Mutating a nanobody against the transglycosylase RlpA

The target was the bacterial probable endolytic peptidoglycan transglycosylase RlpA: MRLLKFVCFSSVLGLLYACSPKVSQQGKASYYADKFDGRKTASGEIFRNHKLTAAHKTLPFGTKVKVTNLNNGKTVKVRVNDRGPFVAGRIIDLSKKAAKKIDIDKEGVAKVKITYKK

The starting nanobody, numbered sequentially along its chain, was: DVQLVESGGGLVQPGGSLRLSCAASGFTFSINVMGWFRQAPGKEREFIGAINRSSGTTFYAVSVKGRFTISRDNSKNTLYLQMNSLRPEDTAVYYCAAIPDDNPYGGGYIWYWGQGTLVTVSS

Predicted structure:
Amino acid sequence: MRLLKFVCFSSVLGLLYACSPKVSQQGKASYYADKFDGRKTASGEIFRNHKLTAAHKTLPFGTKVKVTNLNNGKTVKVRVNDRGPFVAGRIIDLSKKAAKKIDIDKEGVAKVKITYKK
Amino acid sequence: DVQLVESGGGLVQPGGSLRLSCAASGFTFSINVMGWFRQAPGKEREFIGAINRSSGTTFYAVSVKGRFTISRDNSKNTLYLQMNSLRPEDTAVYYCAAIPDDNPYGGGYIWYWGQGTLVTVSS
């Protein structure tokens, strides 16, 4: 159970504030093979290797997610446009460009943390 | 040719139950994951849940967890969606989906879709 406090702006009281809580999830990530370039995703959008996009099981399409490679601390922001992965322990699959930006493309499967606003 | 055919849609009262079926045929390759999506008028297609057919592992969207149950009968190539405690917000066209490639070490999916079956939850 989470009680979330929303404080968005210049309150005359100086009250602590938060507009949107961030949620994090840890697990494994992989990335799309080249053969999927040009295929429709579950959202109906065409997948492109060179776009910063990702698959997630349940996050709304369009959700922006910060992905951190836990081995090296590198980050990339991606937009959810597909569903999956459907493998236990894997929480996100990245486009090839996103994977390269955080050095996951040579690891195949890597430990990550994802952070997004609810 | 690949076909996914949904059935079992209809009109049901709030609080009621309905079971949908999806028969898969025409596949010349293994289907590793099957699942359910829905689309209400004016909204984008929403993921409901999926099952890995060999392991039986299931995945559910938060909006339906505890109310909907996915099961399968692999001998009939059939996927089921049991929907309980239905609400007006569950009104949508329900789509069966299948993905043959679930590479455990890589991402990417080719999605196959059924034509949909209408579920209306109304008093």

Every structure and every effect on binding described here was predicted by computation, and none was measured.

The first step was G107R in the nanobody's CDR3, where the glycine made a main-chain hydrogen bond with the backbone of target Y31. The mutant came out about level in the prediction, so the starting sequence remained the working design. The arginine hydrogen bonded to target S30 and lay against target Y31 and G108, while its backbone now paired with target A33. There seemed to be room for a long side chain, but little to gain from one.

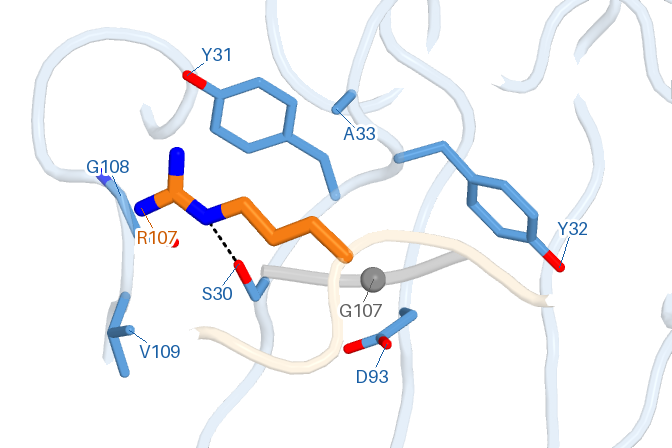
G107R, with the old residue in gray, the new one in orange and target residues including S30, Y31 and A33 in blue. Here and below, any dashes link polar atoms that lie close in one sampled model; the discussion ignores those that don't recur across predictions.

Step two, F59Q, replaced a CDR2 phenylalanine that rested against target K57 and F86. It fell far behind in the prediction and was dropped. The nanobody could no longer be placed reliably on the target, so there were no new contacts to read. A polar amide was probably a poor substitute for a nonpolar surface beside the target's aromatic ring and the lysine's aliphatic stem.

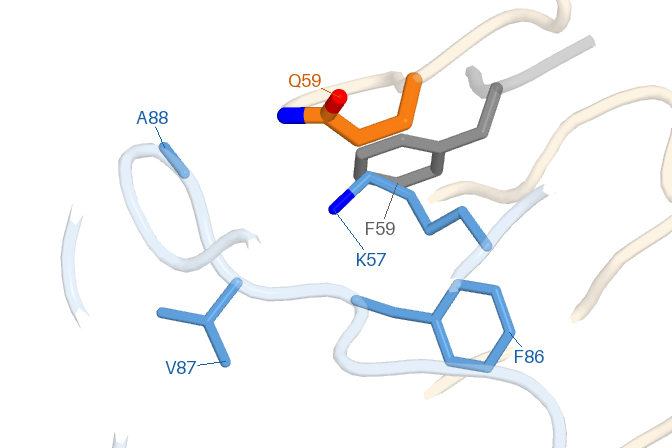
F59Q beside target K57, F86, V87 and A88.

Next came I110W, at a CDR3 isoleucine that leaned on target F36 and R39. The prediction put this mutant far behind the working design. No dependable binding pose emerged, and the simplest inference was that the indole was too bulky for the space beside those residues.

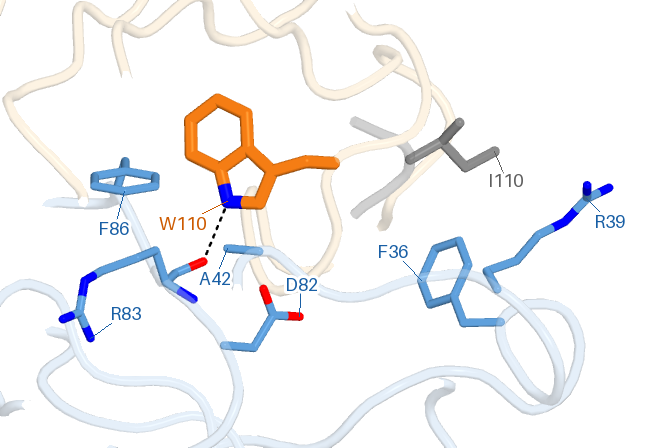
I110W with target residues including F36, R39 and D82.

In step four, W111M changed a CDR3 tryptophan that sat among target T41, A42, R83 and F86 and hydrogen bonded to target D82. This too came out far behind and was set aside. The modelled complex was too uncertain to interpret. Methionine kept some hydrophobic character but offered neither a broad ring nor a side-chain hydrogen bond donor, and either loss could have mattered.

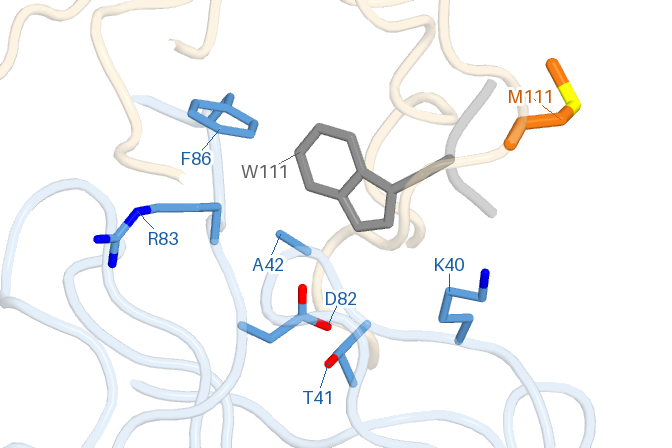
W111M among target K40, T41, A42, D82, R83 and F86.

V33M lengthened a CDR1 side chain that touched target F86. It finished behind in the prediction, and the valine stayed. The methionine still reached target F86 but found no new partner, while nanobody Y109 lost touch with target G84. The contacts gave no clear explanation, though a longer, more flexible chain may have fitted less neatly.

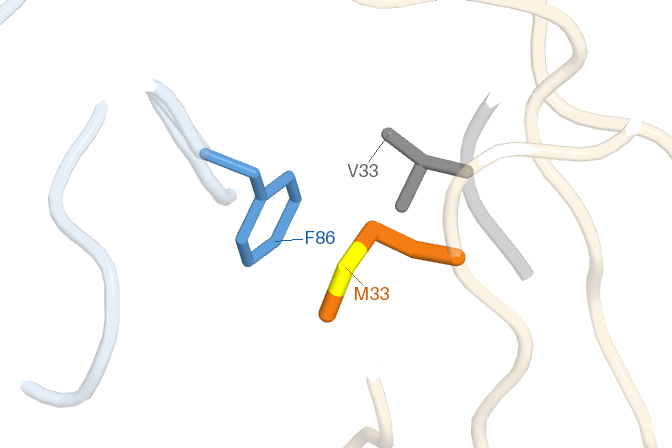
V33M next to target F86.

Step six was F29S, at a CDR1 phenylalanine with no consistent contact with the target. It came out ahead in the prediction and became the working design. The serine did not engage the target either, but nanobody N52 gained a hydrogen bond to the backbone of target F86, and nanobody Y109 again drew away from target G84. The benefit was presumably indirect, perhaps because removing the ring let CDR1 and its neighbours settle differently.

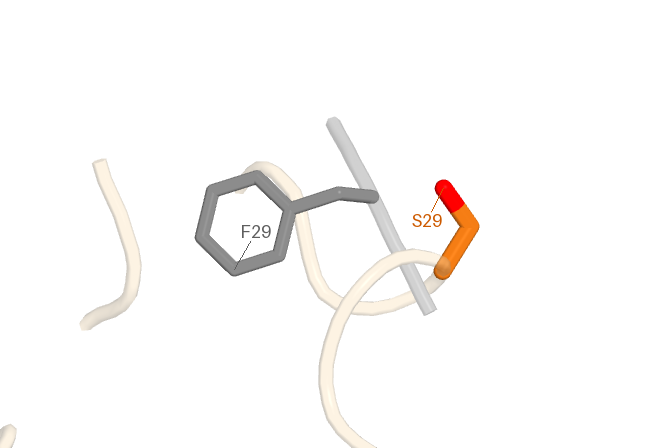
F29S, with the previous nanobody superimposed on the new pose and no target residue near enough to draw.

N52I then replaced that CDR2 asparagine, which bonded to the backbone of target F86. The prediction was essentially unchanged, and the mutation was not kept. The isoleucine made a nonpolar contact with the same target residue. Elsewhere, nanobody F37 took over from E44 against target F61, and nanobody F47 slipped off target K57 and F86. Packing apparently could stand in for the hydrogen bond here.

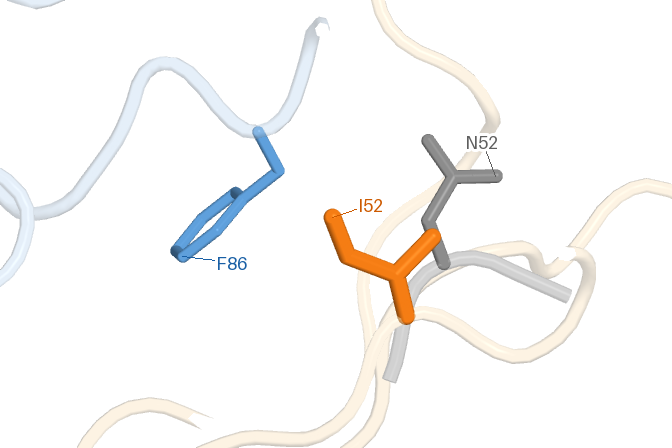
N52I alongside target F86.

In step eight, Y105G removed a CDR3 side chain that lay against target V109, at a residue whose backbone hydrogen bonded to target S30. The mutant moved ahead in the prediction, and Y105G joined F29S in the working design. The glycine backbone bonded to target R90 instead, and nanobody D102 came into contact with target F36. Glycine's conformational freedom may have helped the loop follow the target surface more closely.

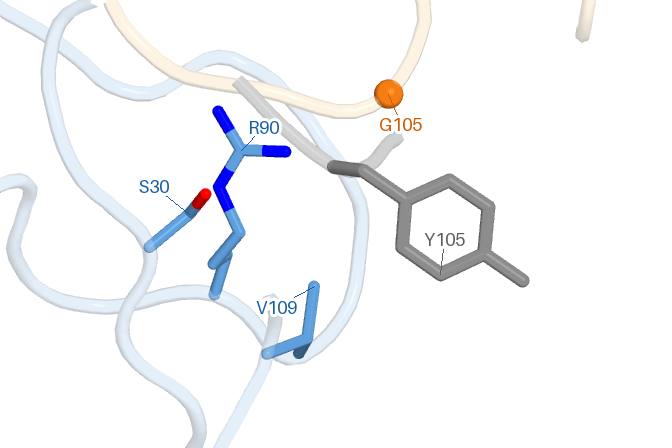
Y105G near target S30, R90 and V109.

Step nine combined N52I+D102P+N103Y. Nanobody N52 had bonded to the main chain of target F86, while in CDR3 both D102 and N103 had touched target F36, and the D102 backbone had bonded to target K35. The combination came out behind and was discarded. The tyrosine lay across target K35 and F36, but the isoleucine only grazed target F86 and the proline held no lasting contact. Since N52I alone had been neutral earlier, suspicion fell on the CDR3 pair, possibly through proline restricting the loop, though neither was tested alone.

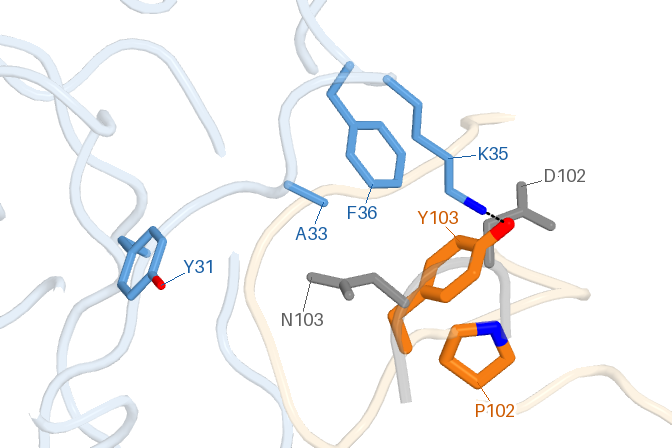
N103Y and D102P with target Y31, A33, K35 and F36.

Step ten was N32Y+I99V+I110T. In CDR1, N32 had no regular partner on the target, whereas in CDR3, I99 touched target F86 and I110 touched target F36 and R39. The prediction placed this set ahead, and all three mutations were carried forward. The new nanobody Y32 nestled against target F86 and V87 and hydrogen bonded to the F86 backbone, while the shorter V99 no longer held a contact. Nanobody T110 hydrogen bonded to target R39, which also gained a salt bridge with nanobody D102. An aromatic ring by the hydrophobic patch and polar partners for the arginine both made chemical sense, but their contributions could not be separated.

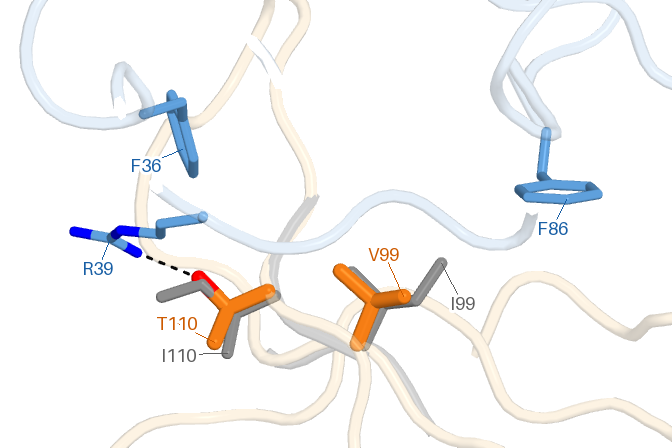
I110T and I99V with target F36, R39 and F86.

G108I put a branched side chain on a CDR3 glycine that only brushed target Y32, F36 and D93. It dropped far behind the working design in the prediction. The isoleucine managed only a glancing contact with target F36, while nanobody G106 lost its backbone bond to target R90, and nanobody D102 and W111 lost target F36 and T41, respectively. The glycine had probably allowed a close approach or a backbone conformation that isoleucine could not.

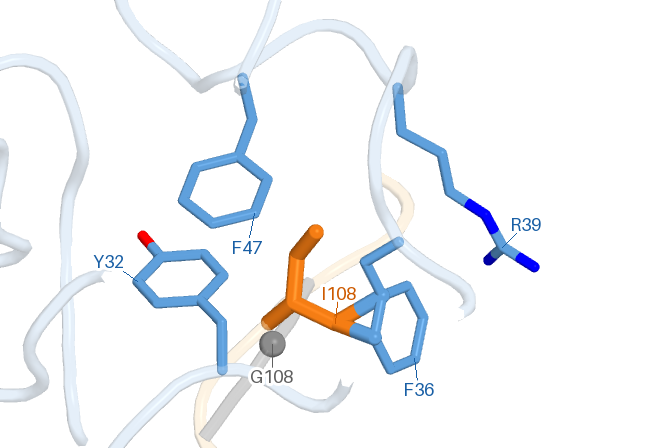
G108I with target Y32, F36, R39 and F47.

Step twelve, W111K, returned to the tryptophan lodged among target T41, A42, R83 and F86 and bonded to target D82. The mutant trailed by a wide margin in the prediction and was not kept. As with methionine, no trustworthy pose was found. Lysine could in principle have paired with the aspartate, so the result suggested that a complementary charge could not replace the ring's packing.

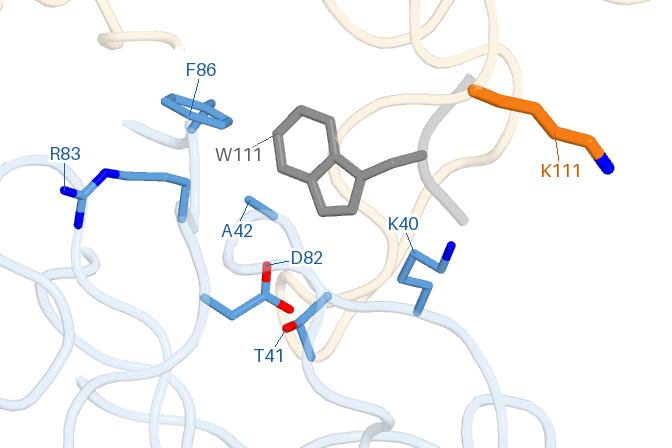
W111K among target residues including T41, D82, R83 and F86.

D102G+G105S+Y109R lay entirely within CDR3. Nanobody D102 had engaged target K35, F36 and R39, and G105 had skimmed target S30, R90 and V109. Nanobody Y109 had rested against target Y32, A55 and G84 while hydrogen bonding to target D93. This set came out far behind, leaving the working design unchanged. Yet the arginine formed salt bridges with target D82 and D93 and hydrogen bonds to target Y32 and the R83 backbone, and the serine backbone bonded to target S30 and R90. The new glycine held no contact. The added polar bonds may not have repaid the cost of burying a charge and losing the tyrosine and aspartate contacts.

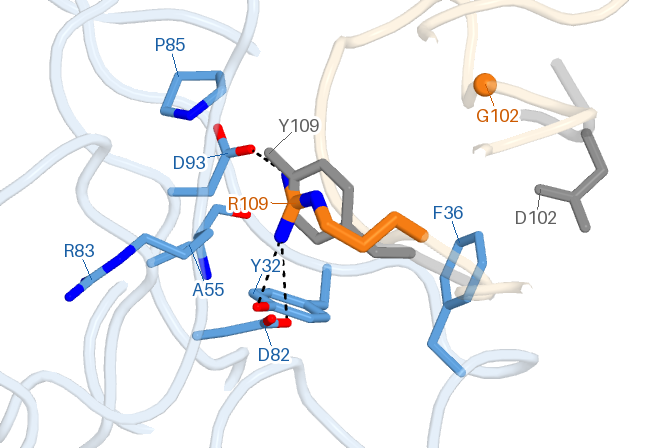
Y109R and D102G with target residues including Y32, F36, D82 and D93.

Step fourteen was N52D+F59Y+G107L. Nanobody N52 and G107 had bonded to the backbones of target F86 and Y31, respectively, and F59 had covered target K57, F86 and V87. The prediction left the mutant far behind, and it was dropped. The aspartate scarcely reached target F86, the tyrosine kept target K57 and F86 but not V87, and the leucine backbone paired with target A33. Nanobody D102 also lost its salt bridge to target R39. The same backbone switch had been harmless with G107R, so it was unlikely to be the whole explanation, and no single mutation could be blamed.

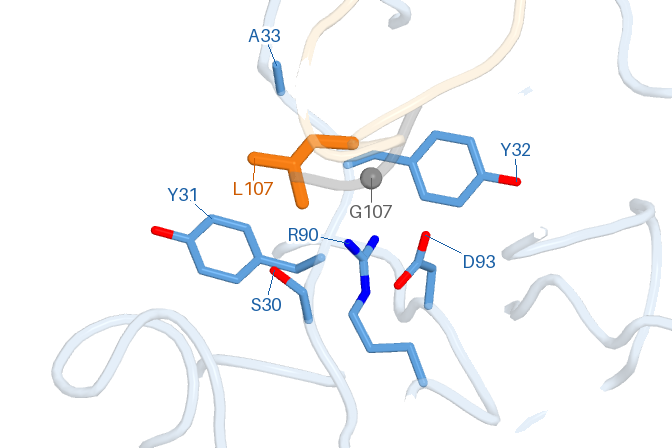
G107L with target S30, Y31, Y32, A33, R90 and D93.

G108F+Y109V+W111Y rearranged the aromatic residues of CDR3. It replaced the glycine lying lightly against target Y32, F36 and D93, the tyrosine bonded to target D93 and the tryptophan bonded to target D82. It ended far behind the working design in the prediction. The pose shifted, with the phenylalanine taking the tryptophan's former place against target A42 and R83. The valine lay among target Y32, F36, R39 and T41, the new tyrosine touched only target F86, and nanobody Y32 lost its hold on that residue. The relocated ring apparently could not reproduce the original fit.

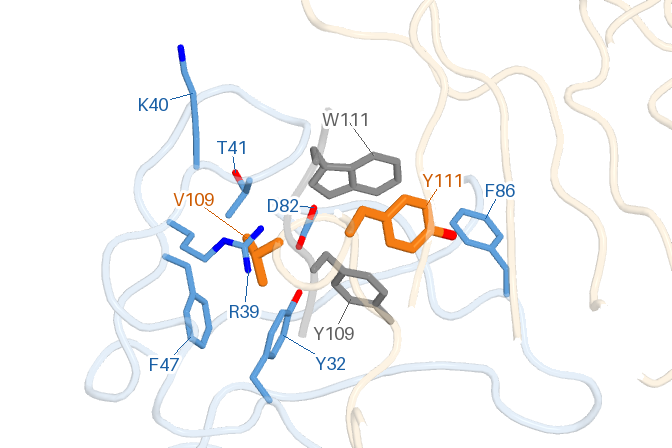
Y109V and W111Y with target residues including Y32, R39, T41, D82 and F86.

In step sixteen, Y109I changed only the tyrosine that touched target Y32, A55 and G84 and bonded to target D93. The mutant came out far behind, so the tyrosine stayed. The isoleucine lost those partners and touched target F86 instead. Together with the arginine and valine variants, this suggested that the site favored tyrosine's combination of a flat ring and a polar tip.

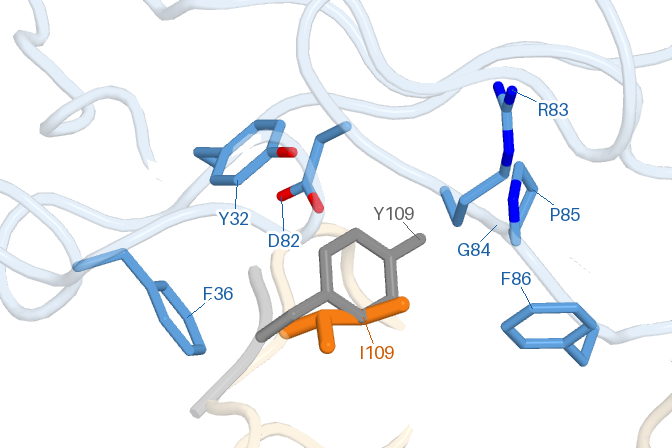
Y109I with target residues including Y32, G84, P85 and F86.

Step seventeen, F59I, revisited the CDR2 ring lying over target K57, F86 and V87. It ran about even with the working design in the prediction and was not adopted. The isoleucine kept target K57 and F86, although nanobody F47 lost contact with target T58 and F86. Set beside the glutamine result, this implied that nonpolar character mattered more here than aromaticity.

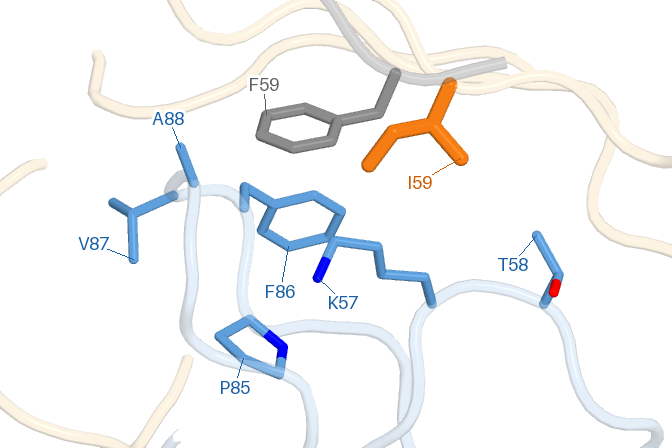
F59I with target K57, T58, P85, F86, V87 and A88.

The best design overall carried F29S+N32Y+I99V+Y105G+I110T and came out far ahead of the start in the prediction, with a confidently modelled interface: DVQLVESGGGLVQPGGSLRLSCAASGFTSSIYVMGWFRQAPGKEREFIGAINRSSGTTFYAVSVKGRFTISRDNSKNTLYLQMNSLRPEDTAVYYCAAVPDDNPGGGGYTWYWGQGTLVTVSS

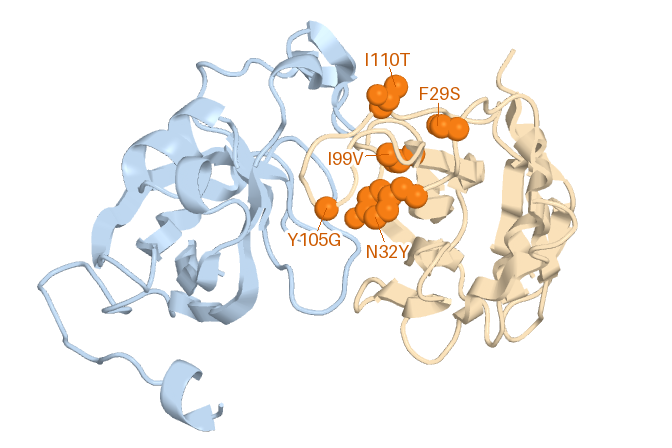
The final complex, with the target in pale blue, the nanobody in pale orange and the side chains that differ from the start as orange spheres.

The predictions favored a binder anchored by CDR3 aromatics that could also hydrogen bond, with W111 reaching target D82 and Y109 reaching target D93. They also favored close cover of target F86, supplied by nanobody Y32, V33, F47, A50, F59 and W111. Nanobody position 59 did best with a nonpolar side chain, position 33 preferred valine to methionine, and position 52 accepted asparagine or isoleucine. Framework residues F37, E44 and W113 extended the interface to target R83, F61 and A42.

Around that core, the favored nanobody had glycines at 105 and 108, serine at 29 away from the interface, and polar D102 and T110 facing target R39, although the threonine was never tested alone. The changes to avoid, on these predictions, were replacing Y109 or W111, adding bulk at 108 or 110, and putting glutamine at 59. Even new salt bridges to the target's aspartates did not rescue a design that had given up an aromatic anchor.